Target, a Sphingomonas YdeI/OmpD-associated family protein: MPDASFEIALPFDQKTVFGRTRAPVLVTINGHSWRSTVTTIGGTPWLPLRQSNREAAGVREGVAMEVTVTLDTAPRSVDPPEDLRAAIEAAGAWPAWKKLSFTHQREHVEAIEGAKKPETRARRIAKCVAMLSA

Starting antibody Fv: VH: EVKLVESGGGLVQPGGSLSLSCAASGFTFSSFPMTWVRQPPGKALEWLALIFSKSGGETTEYSASVKGRFTISRDNSQSILYLQMNALRAEDSATYYCTRQSSDPNGMDYWGQGTTLTVSS VL: DIQMTQSPASLSVSVGETVTITCRATKNIDEELAWYQQKQGRSPQLLVYAASNLADGVPSRFSGSGSGTQFSLRINSLQSEDFGNYYCQHGYKFPLTFGGGTKLEIK

Here is the predicted structure of the unmutated complex.
Amino acid sequence: MPDASFEIALPFDQKTVFGRTRAPVLVTINGHSWRSTVTTIGGTPWLPLRQSNREAAGVREGVAMEVTVTLDTAPRSVDPPEDLRAAIEAAGAWPAWKKLSFTHQREHVEAIEGAKKPETRARRIAKCVAMLSA
Amino acid sequence: EVKLVESGGGLVQPGGSLSLSCAASGFTFSSFPMTWVRQPPGKALEWLALIFSKSGGETTEYSASVKGRFTISRDNSQSILYLQMNALRAEDSATYYCTRQSSDPNGMDYWGQGTTLTVSS
Amino acid sequence: DIQMTQSPASLSVSVGETVTITCRATKNIDEELAWYQQKQGRSPQLLVYAASNLADGVPSRFSGSGSGTQFSLRINSLQSEDFGNYYCQHGYKFPLTFGGGTKLEIK
Repeated sequence: MPDASFEIALPFDQKTVFGRTRAPVLVTINGHSWRSTVTTIGGTPWLPLRQSNREAAGVREGVAMEVTVTLDTAPRSVDPPEDLRAAIEAAGAWPAWKKLSFTHQREHVEAIEGAKKPETRARRIAKCVAMLSA
Repeated sequence: EVKLVESGGGLVQPGGSLSLSCAASGFTFSSFPMTWVRQPPGKALEWLALIFSKSGGETTEYSASVKGRFTISRDNSQSILYLQMNALRAEDSATYYCTRQSSDPNGMDYWGQGTTLTVSS
Repeated sequence: DIQMTQSPASLSVSVGETVTITCRATKNIDEELAWYQQKQGRSPQLLVYAASNLADGVPSRFSGSGSGTQFSLRINSLQSEDFGNYYCQHGYKFPLTFGGGTKLEIK
């Protein structure tokens, strides 16, 4: 239980700035950096500041400080299995694959990986590529 | 240890007023939004009001059921949350809980034991 | 305002069973949903936040899921200490409305 939580209200709307209410970010204070998540309380953005990071950054109440918050852009994607990747590339559909959400990418891969017979797997790969090429 | 203790509940006539307080300890009170939630006997929880932390400007939000009648406020130097309740009605009879609103975990992570208000003639 | 509808309103089940409680929002709330447990005569306690994250100290037999408008709380292998009331609440936009609750009783 993180009993030593300390929170900073942010001066911007996270949905407007980041496109979602929960956004992974890289936070820097006084040269100390860590990964965190911007969250919301009723639409108002907040950044939790746990005791370990507060101490490492030298944060003190009542002392002005500069906080840098940048979107953590590490890509979230699902690596398609080699046969699916080859089919996507052969169809020129790789840009369409990259535009799919993480959830949609995962659903396609799971459907394909769940096929018990090779002919069923091939059919599901063809269906996925057809949808990407539409 | 995070601790929230409500007090000030009692018996009040319709149209009357009452002030609740909540003593907070074990955390940096001024850094957290604080919330009042009530529960009539045998009924569901009802969110009433929130006051933001010092860094959030200590602005306030209210449910429609209490807006204009109830006022949430805080004293950061004493670590006390308040709820001033005016123009009380029978339907305000409930147990009133003080809660801490947190962003991680994102929710009301600590609750007091509650204080009971009864409004009857 | 965003309304939260819980179902069922009550359940009678035996220890060891698996239970699923649902919560529906009238508008998209992304994953900004919390679940609270309230045992008889006690204050509520946070169980789940951001739809699927367990609060500290919550047993792993509890799990939350969902996004958008449809959410679930699942309790595997129900224990005697799990009986009581369960409430969902959104944190997306004021007012921070609770669901009507689900009473979980011993069969």

The starting heavy chain lay against target strand residues E7, I41 and W46, while the light chain met K15 and the loops at T21–R22 and G42–G43. Numbering is sequential along each chain. All structures and binding effects here were computed, and none was tested experimentally.

## Mutant 1

Heavy P33N/S103D with light D56G/K93M was predicted to be strongly deleterious. No reliable binding pose emerged. Heavy P33 had packed on target W46 and heavy S103 had hydrogen-bonded to target E7, whose charge could repel an aspartate.

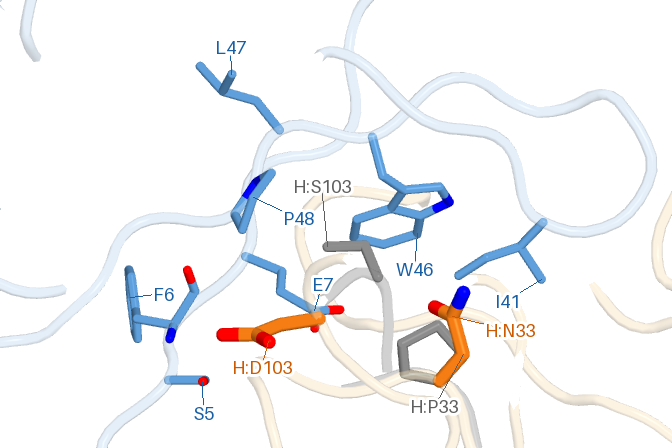
Heavy P33N/S103D overlaid near target E7 and W46, with old side chains gray, new ones orange and target residues blue. In every panel, a dashed line is a polar contact in that particular model; the description keeps to bonds found in a majority of the models.

## Mutant 2

With heavy F52Y/S102D and light G91S/K93R, the modelled interface deteriorated sharply. Its geometry became uncertain. Aspartate again replaced a serine bonded to target E7, while tyrosine added a hydroxyl where heavy F52 had packed against target T44 and W46.

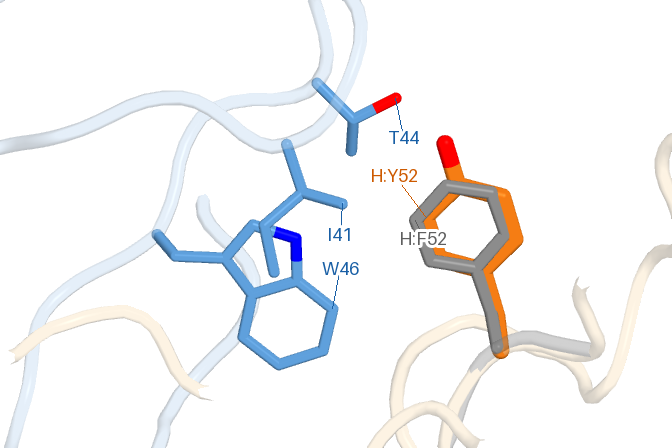
Heavy F52Y overlaid beside target I41, T44 and W46.

## Mutant 3

Light E32W/L96V was predicted to diminish binding greatly. The antibody found no convincing placement. Light E32 had hydrogen-bonded to target T21 beside R22, a polar spot that may suit an acid better than bulky tryptophan; light L96 had only grazed the target.

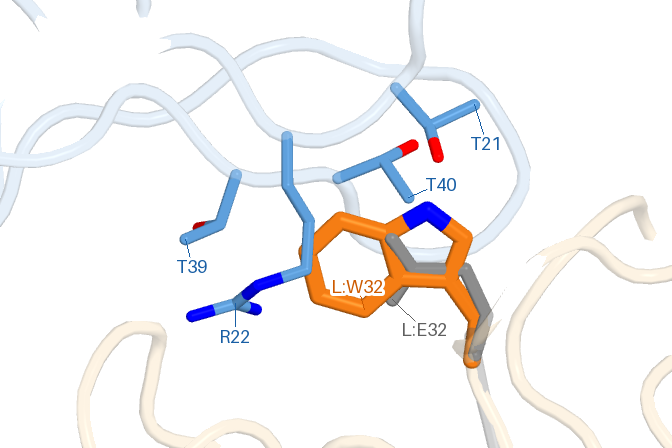
Light E32W overlaid near target T21, R22 and T40.

## Mutant 4

Heavy S30A/S55N/G56D with light F94K was predicted to be deleterious. The pose was unresolved. Alanine could not reproduce heavy S30's hydrogen bond to target E61, and lysine put a charge where light F94 had covered hydrophobic target I41.

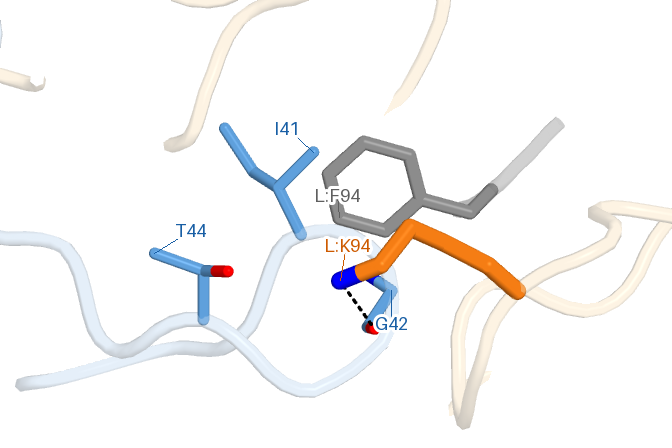
Light F94K beside target I41, G42 and T44.

## Mutant 5

Heavy S53N/S55R/S103F/P105Q was predicted to boost binding greatly. It became the parent sequence. Heavy R55, replacing a marginal contact, formed salt bridges with target E7 and E61, and heavy N53 traded packing on W46 for a hydrogen bond to E7. Heavy F103 gave up serine's bonds to E7 but packed on E7, I41 and W46 and bonded to T39 through its backbone. Heavy Q105 only brushed target R22.

Elsewhere, heavy F27 and T28 engaged target D3. Charge pairing and hydrophobic burial probably both helped, though no mutation was isolated.

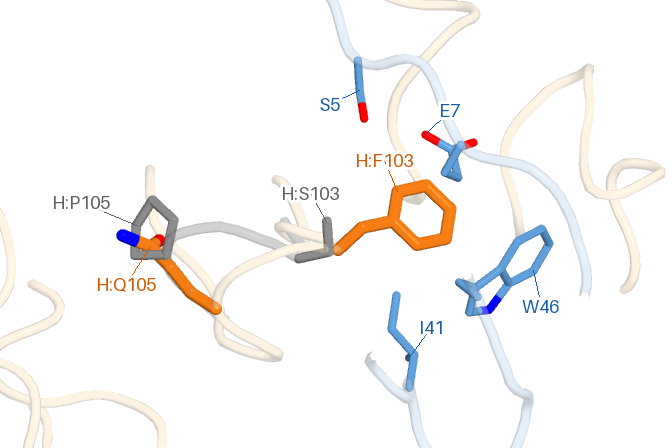
Heavy S103F/P105Q overlaid near target E7, I41 and W46.

## Mutant 6

Heavy S31P/R55H/F103S with light Y49K made the modelled interface deteriorate severely. No dependable pose remained. Mostly uncharged histidine would poorly replace heavy R55's salt bridges, serine lacked heavy F103's ring, and proline may have disturbed the loop where heavy S31 bonded to target S5.

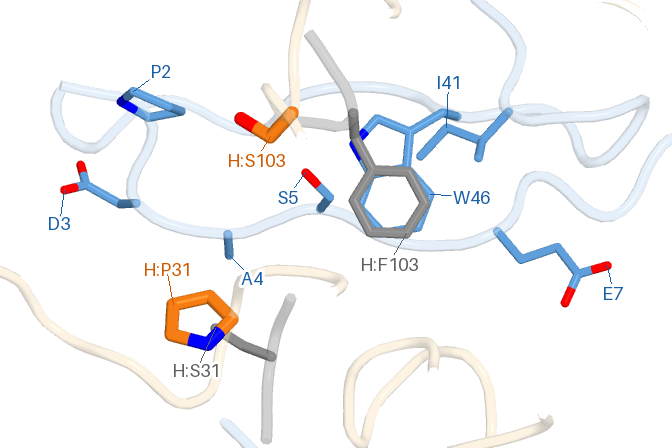
Heavy S31P/F103S near target S5, E7, I41 and W46.

## Mutant 7

Heavy F32L/S102F was predicted to be highly deleterious. Heavy F32 had spanned target D3, A4 and S5, whereas leucine reached only S5, and heavy F27 and T28 lost D3. Heavy F102 added little contact. The ring at heavy 32 may help hold the target's N-terminal segment.

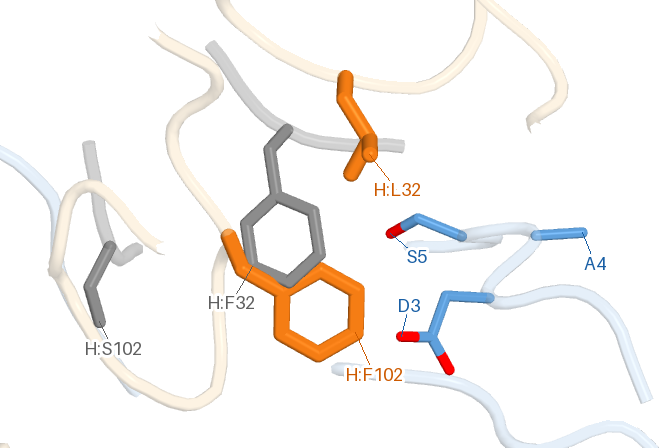
Heavy F32L/S102F beside target D3, A4 and S5.

## Mutant 8

The modelled interface improved with heavy S31D/S102R. Both mutations entered the parent sequence. Heavy D31 kept serine's hydrogen bond to the target S5 backbone and added packing on A4. Heavy R102 reached target P2, where serine had only skimmed I41. Broader coverage of the N-terminus plausibly explained the gain.

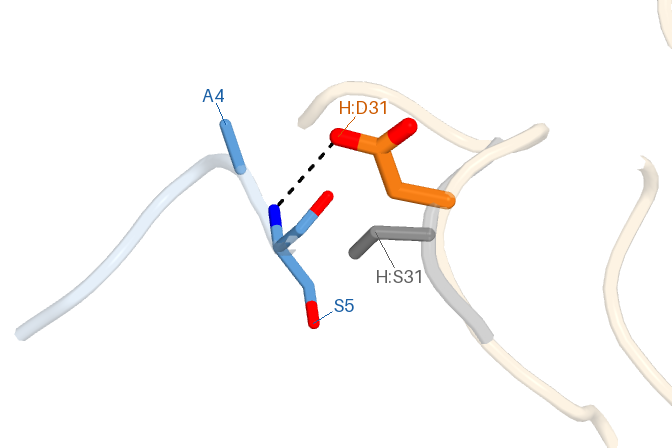
Heavy S31D beside target A4 and S5.

## Mutant 9

Heavy R55K with light E31F was predicted to diminish binding sharply. The model gave no trustworthy pose. Lysine kept the charge but lacked the branched guanidinium group that may let heavy R55 bridge target E7 and E61 together. Light E31 had made little contact, though its replacement could also have mattered.

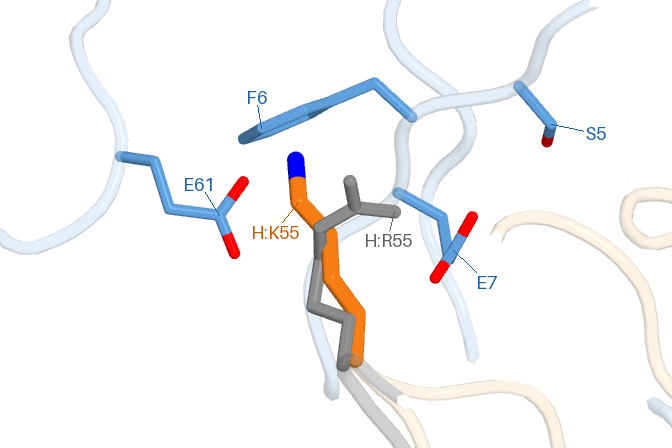
Heavy R55K overlaid near target S5, F6, E7 and E61.

## Mutant 10

Heavy Q101I with light N53D was predicted to be beneficial. The pair joined the parent sequence. Heavy I101 packed on target I41 as glutamine had, but offered a better hydrophobic match. Light D53 hydrogen-bonded to target S101, where asparagine had lacked a steady partner. Either could account for the gain.

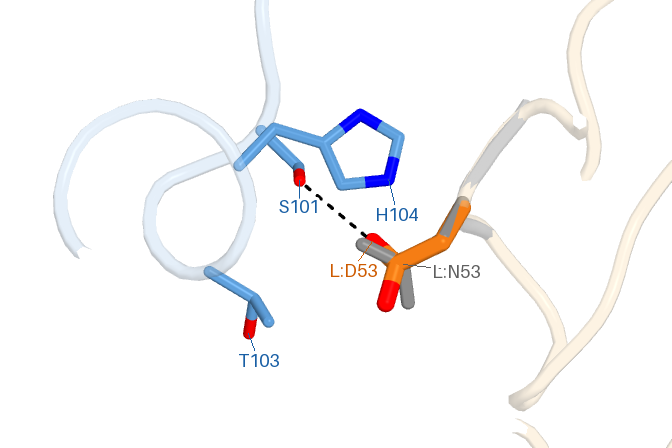
Light N53D overlaid near target S101, T103 and H104.

## Mutant 11

The modelled interface deteriorated greatly with heavy F32I/F52I. Heavy I32 kept only a faint contact with target S5, and heavy F27 and T28 again lost D3. Heavy I52 retained target W46 but lost I41 and T44, suggesting that hydrophobicity without a broad ring was insufficient.

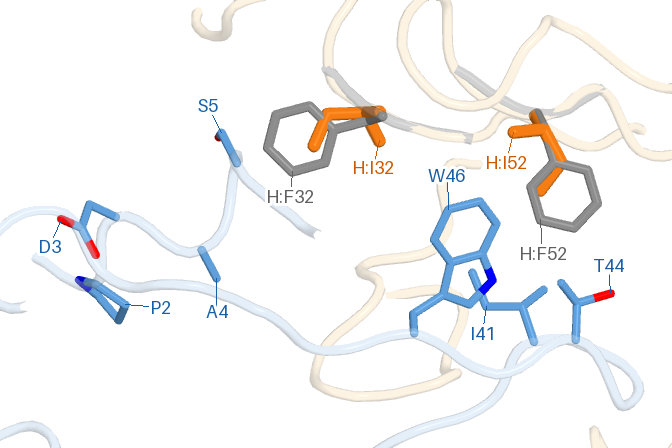
Heavy F32I/F52I near target D3–S5, I41, T44 and W46.

## Mutant 12

Heavy R55S with light K93S was predicted to be strongly deleterious. Short, neutral serine at heavy 55 lost both salt bridges and the packing on target F6, and the heavy chain's hold on D3 slipped. Light 93 kept its slight contacts, making the arginine the likelier loss.

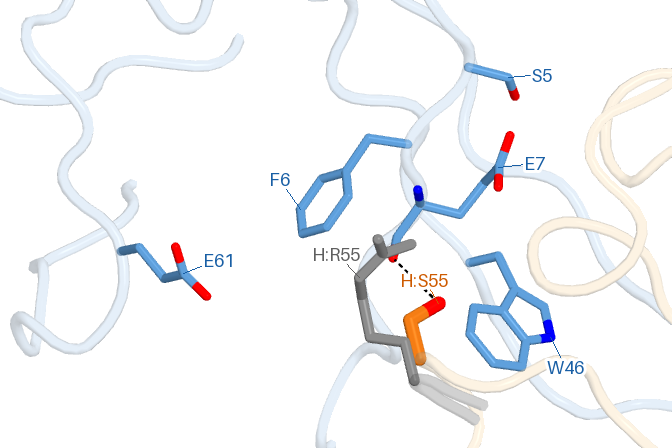
Heavy R55S near target F6, E7 and E61.

## Mutant 13

For heavy F103E/N106Q with light D53G/G91P, binding was predicted to diminish steeply. No clear pose survived. Glutamate replaced a ring beside acidic target E7, and longer glutamine may have spoiled heavy N106's bond to the T40 backbone. Proline could distort light G91's backbone pairing with target G42, and glycine removed the side chain bonded to S101.

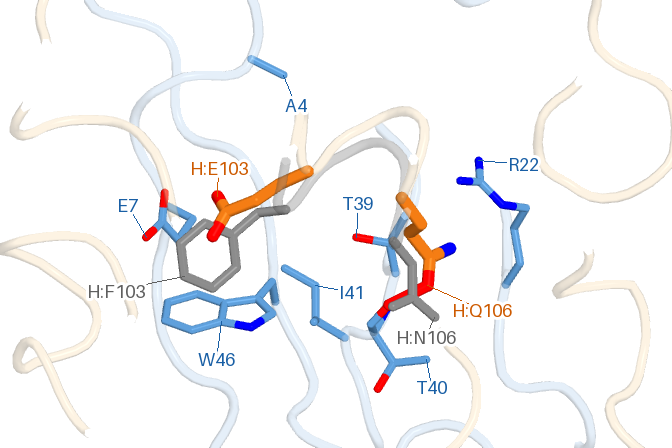
Heavy F103E/N106Q near target E7, T40, I41 and W46.

## Mutant 14

Heavy F103S with light K93A made the modelled interface deteriorate markedly. Heavy S103 still met target E7, T39 and W46 but lost I41, and heavy F27 and T28 released D3. Light A93's contacts were unchanged, pointing tentatively to the missing ring.

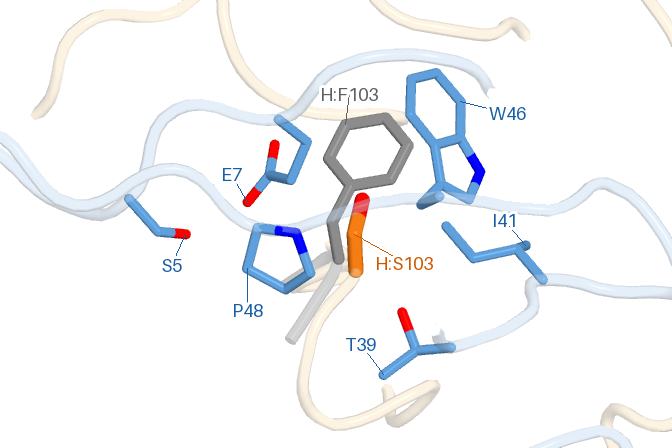
Heavy F103S near target E7, T39, I41 and W46.

## Mutant 15

Light E31Q/D56Y was predicted to be neutral. The parent sequence stayed. Light Q31 lost glutamate's salt bridge to target R20, and light 56 lost a glancing contact with M131. The bonds from light Y49 to target H104 and light D53 to S101 also vanished, suggesting that these contacts contributed little.

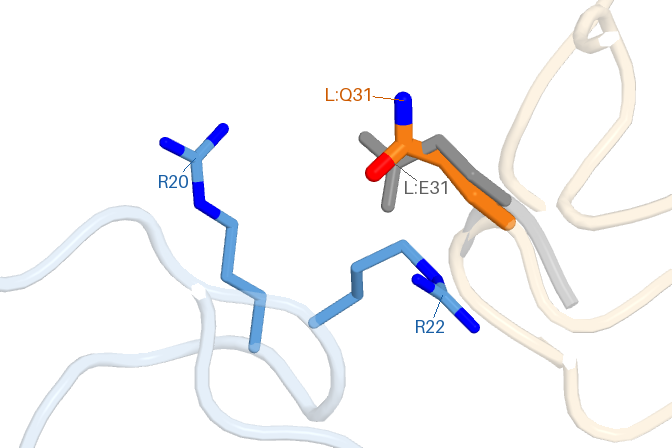
Light E31Q beside target R20 and R22.

## Mutant 16

Heavy F32I with light L54S was predicted to diminish binding greatly. Light 54 still just brushed target H104, while heavy I32 repeated its retreat from target D3 and A4, along with heavy F27 and T28. This strengthened the case for phenylalanine.

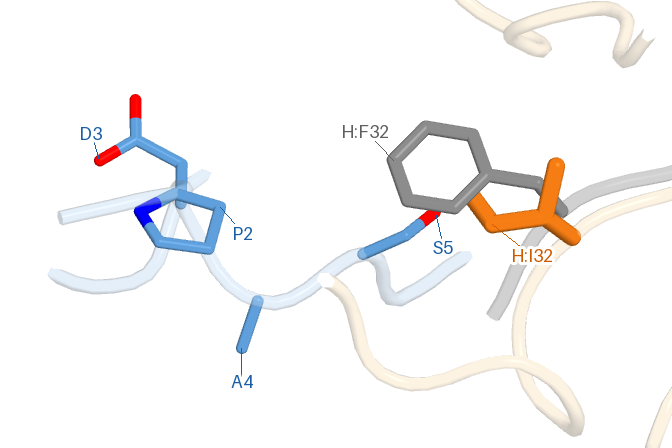
Heavy F32I beside target P2–S5.

## Mutant 17

Heavy F32L/F103Y was predicted to be severely deleterious. Heavy Y103 preserved phenylalanine's contacts, but heavy L32 scarcely reached target S5, heavy T28 lost D3 and A4, and heavy F52 lost T44. Leucine was the likelier cause, although tyrosine was never tested alone.

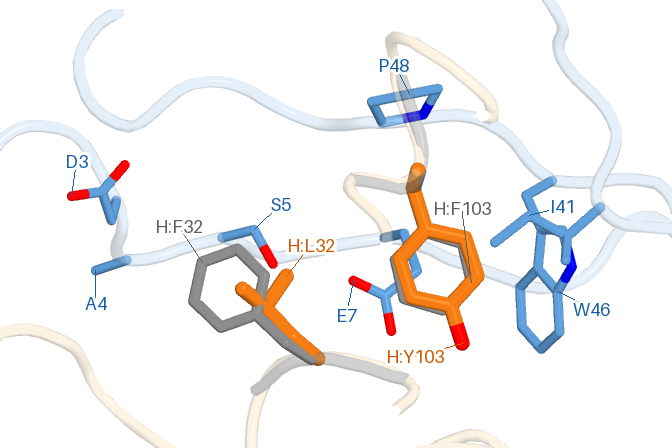
Heavy F32L/F103Y near target D3–S5, E7, I41 and W46.

## What the target wants

Mutant 10 was the best overall, predicted to bind far better than the start. It carried heavy S31D/S53N/S55R/Q101I/S102R/S103F/P105Q and light N53D.

Final sequence: VH: EVKLVESGGGLVQPGGSLSLSCAASGFTFSDFPMTWVRQPPGKALEWLALIFNKRGGETTEYSASVKGRFTISRDNSQSILYLQMNALRAEDSATYYCTRIRFDQNGMDYWGQGTTLTVSS VL: DIQMTQSPASLSVSVGETVTITCRATKNIDEELAWYQQKQGRSPQLLVYAASDLADGVPSRFSGSGSGTQFSLRINSLQSEDFGNYYCQHGYKFPLTFGGGTKLEIK

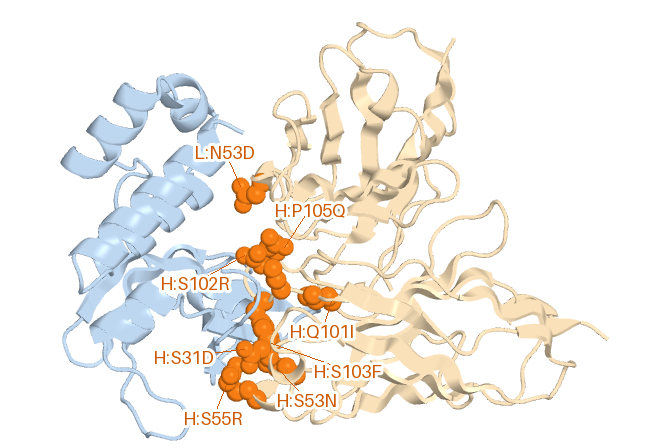
The final complex, with the target pale blue, the antibody pale orange and mutated side chains as orange spheres.

The predictions favored phenylalanine at heavy 32 against target D3–A4–S5, supported by heavy F27, T28 and D31. They favored arginine at heavy 55 between target E7 and E61, with heavy N53 also bonding to E7. Hydrophobic side chains suited the I41/W46 patch: rings at heavy 52 and 103, with heavy I101 and light F94 against I41.

The best design also retained acidic light D30 and E32 against target K15 and R22, and backbone bonds from light G91 and Y92 to target G42 and G43. Contacts with target R20, S101 and H104 appeared more dispensable.

Because mutations always came in groups, these assignments remain inferences. The predictions argued against aliphatic replacements for heavy F32, any tested substitute for heavy R55, small or acidic residues at heavy 103, and bulk or charge changes at light 32 and 94.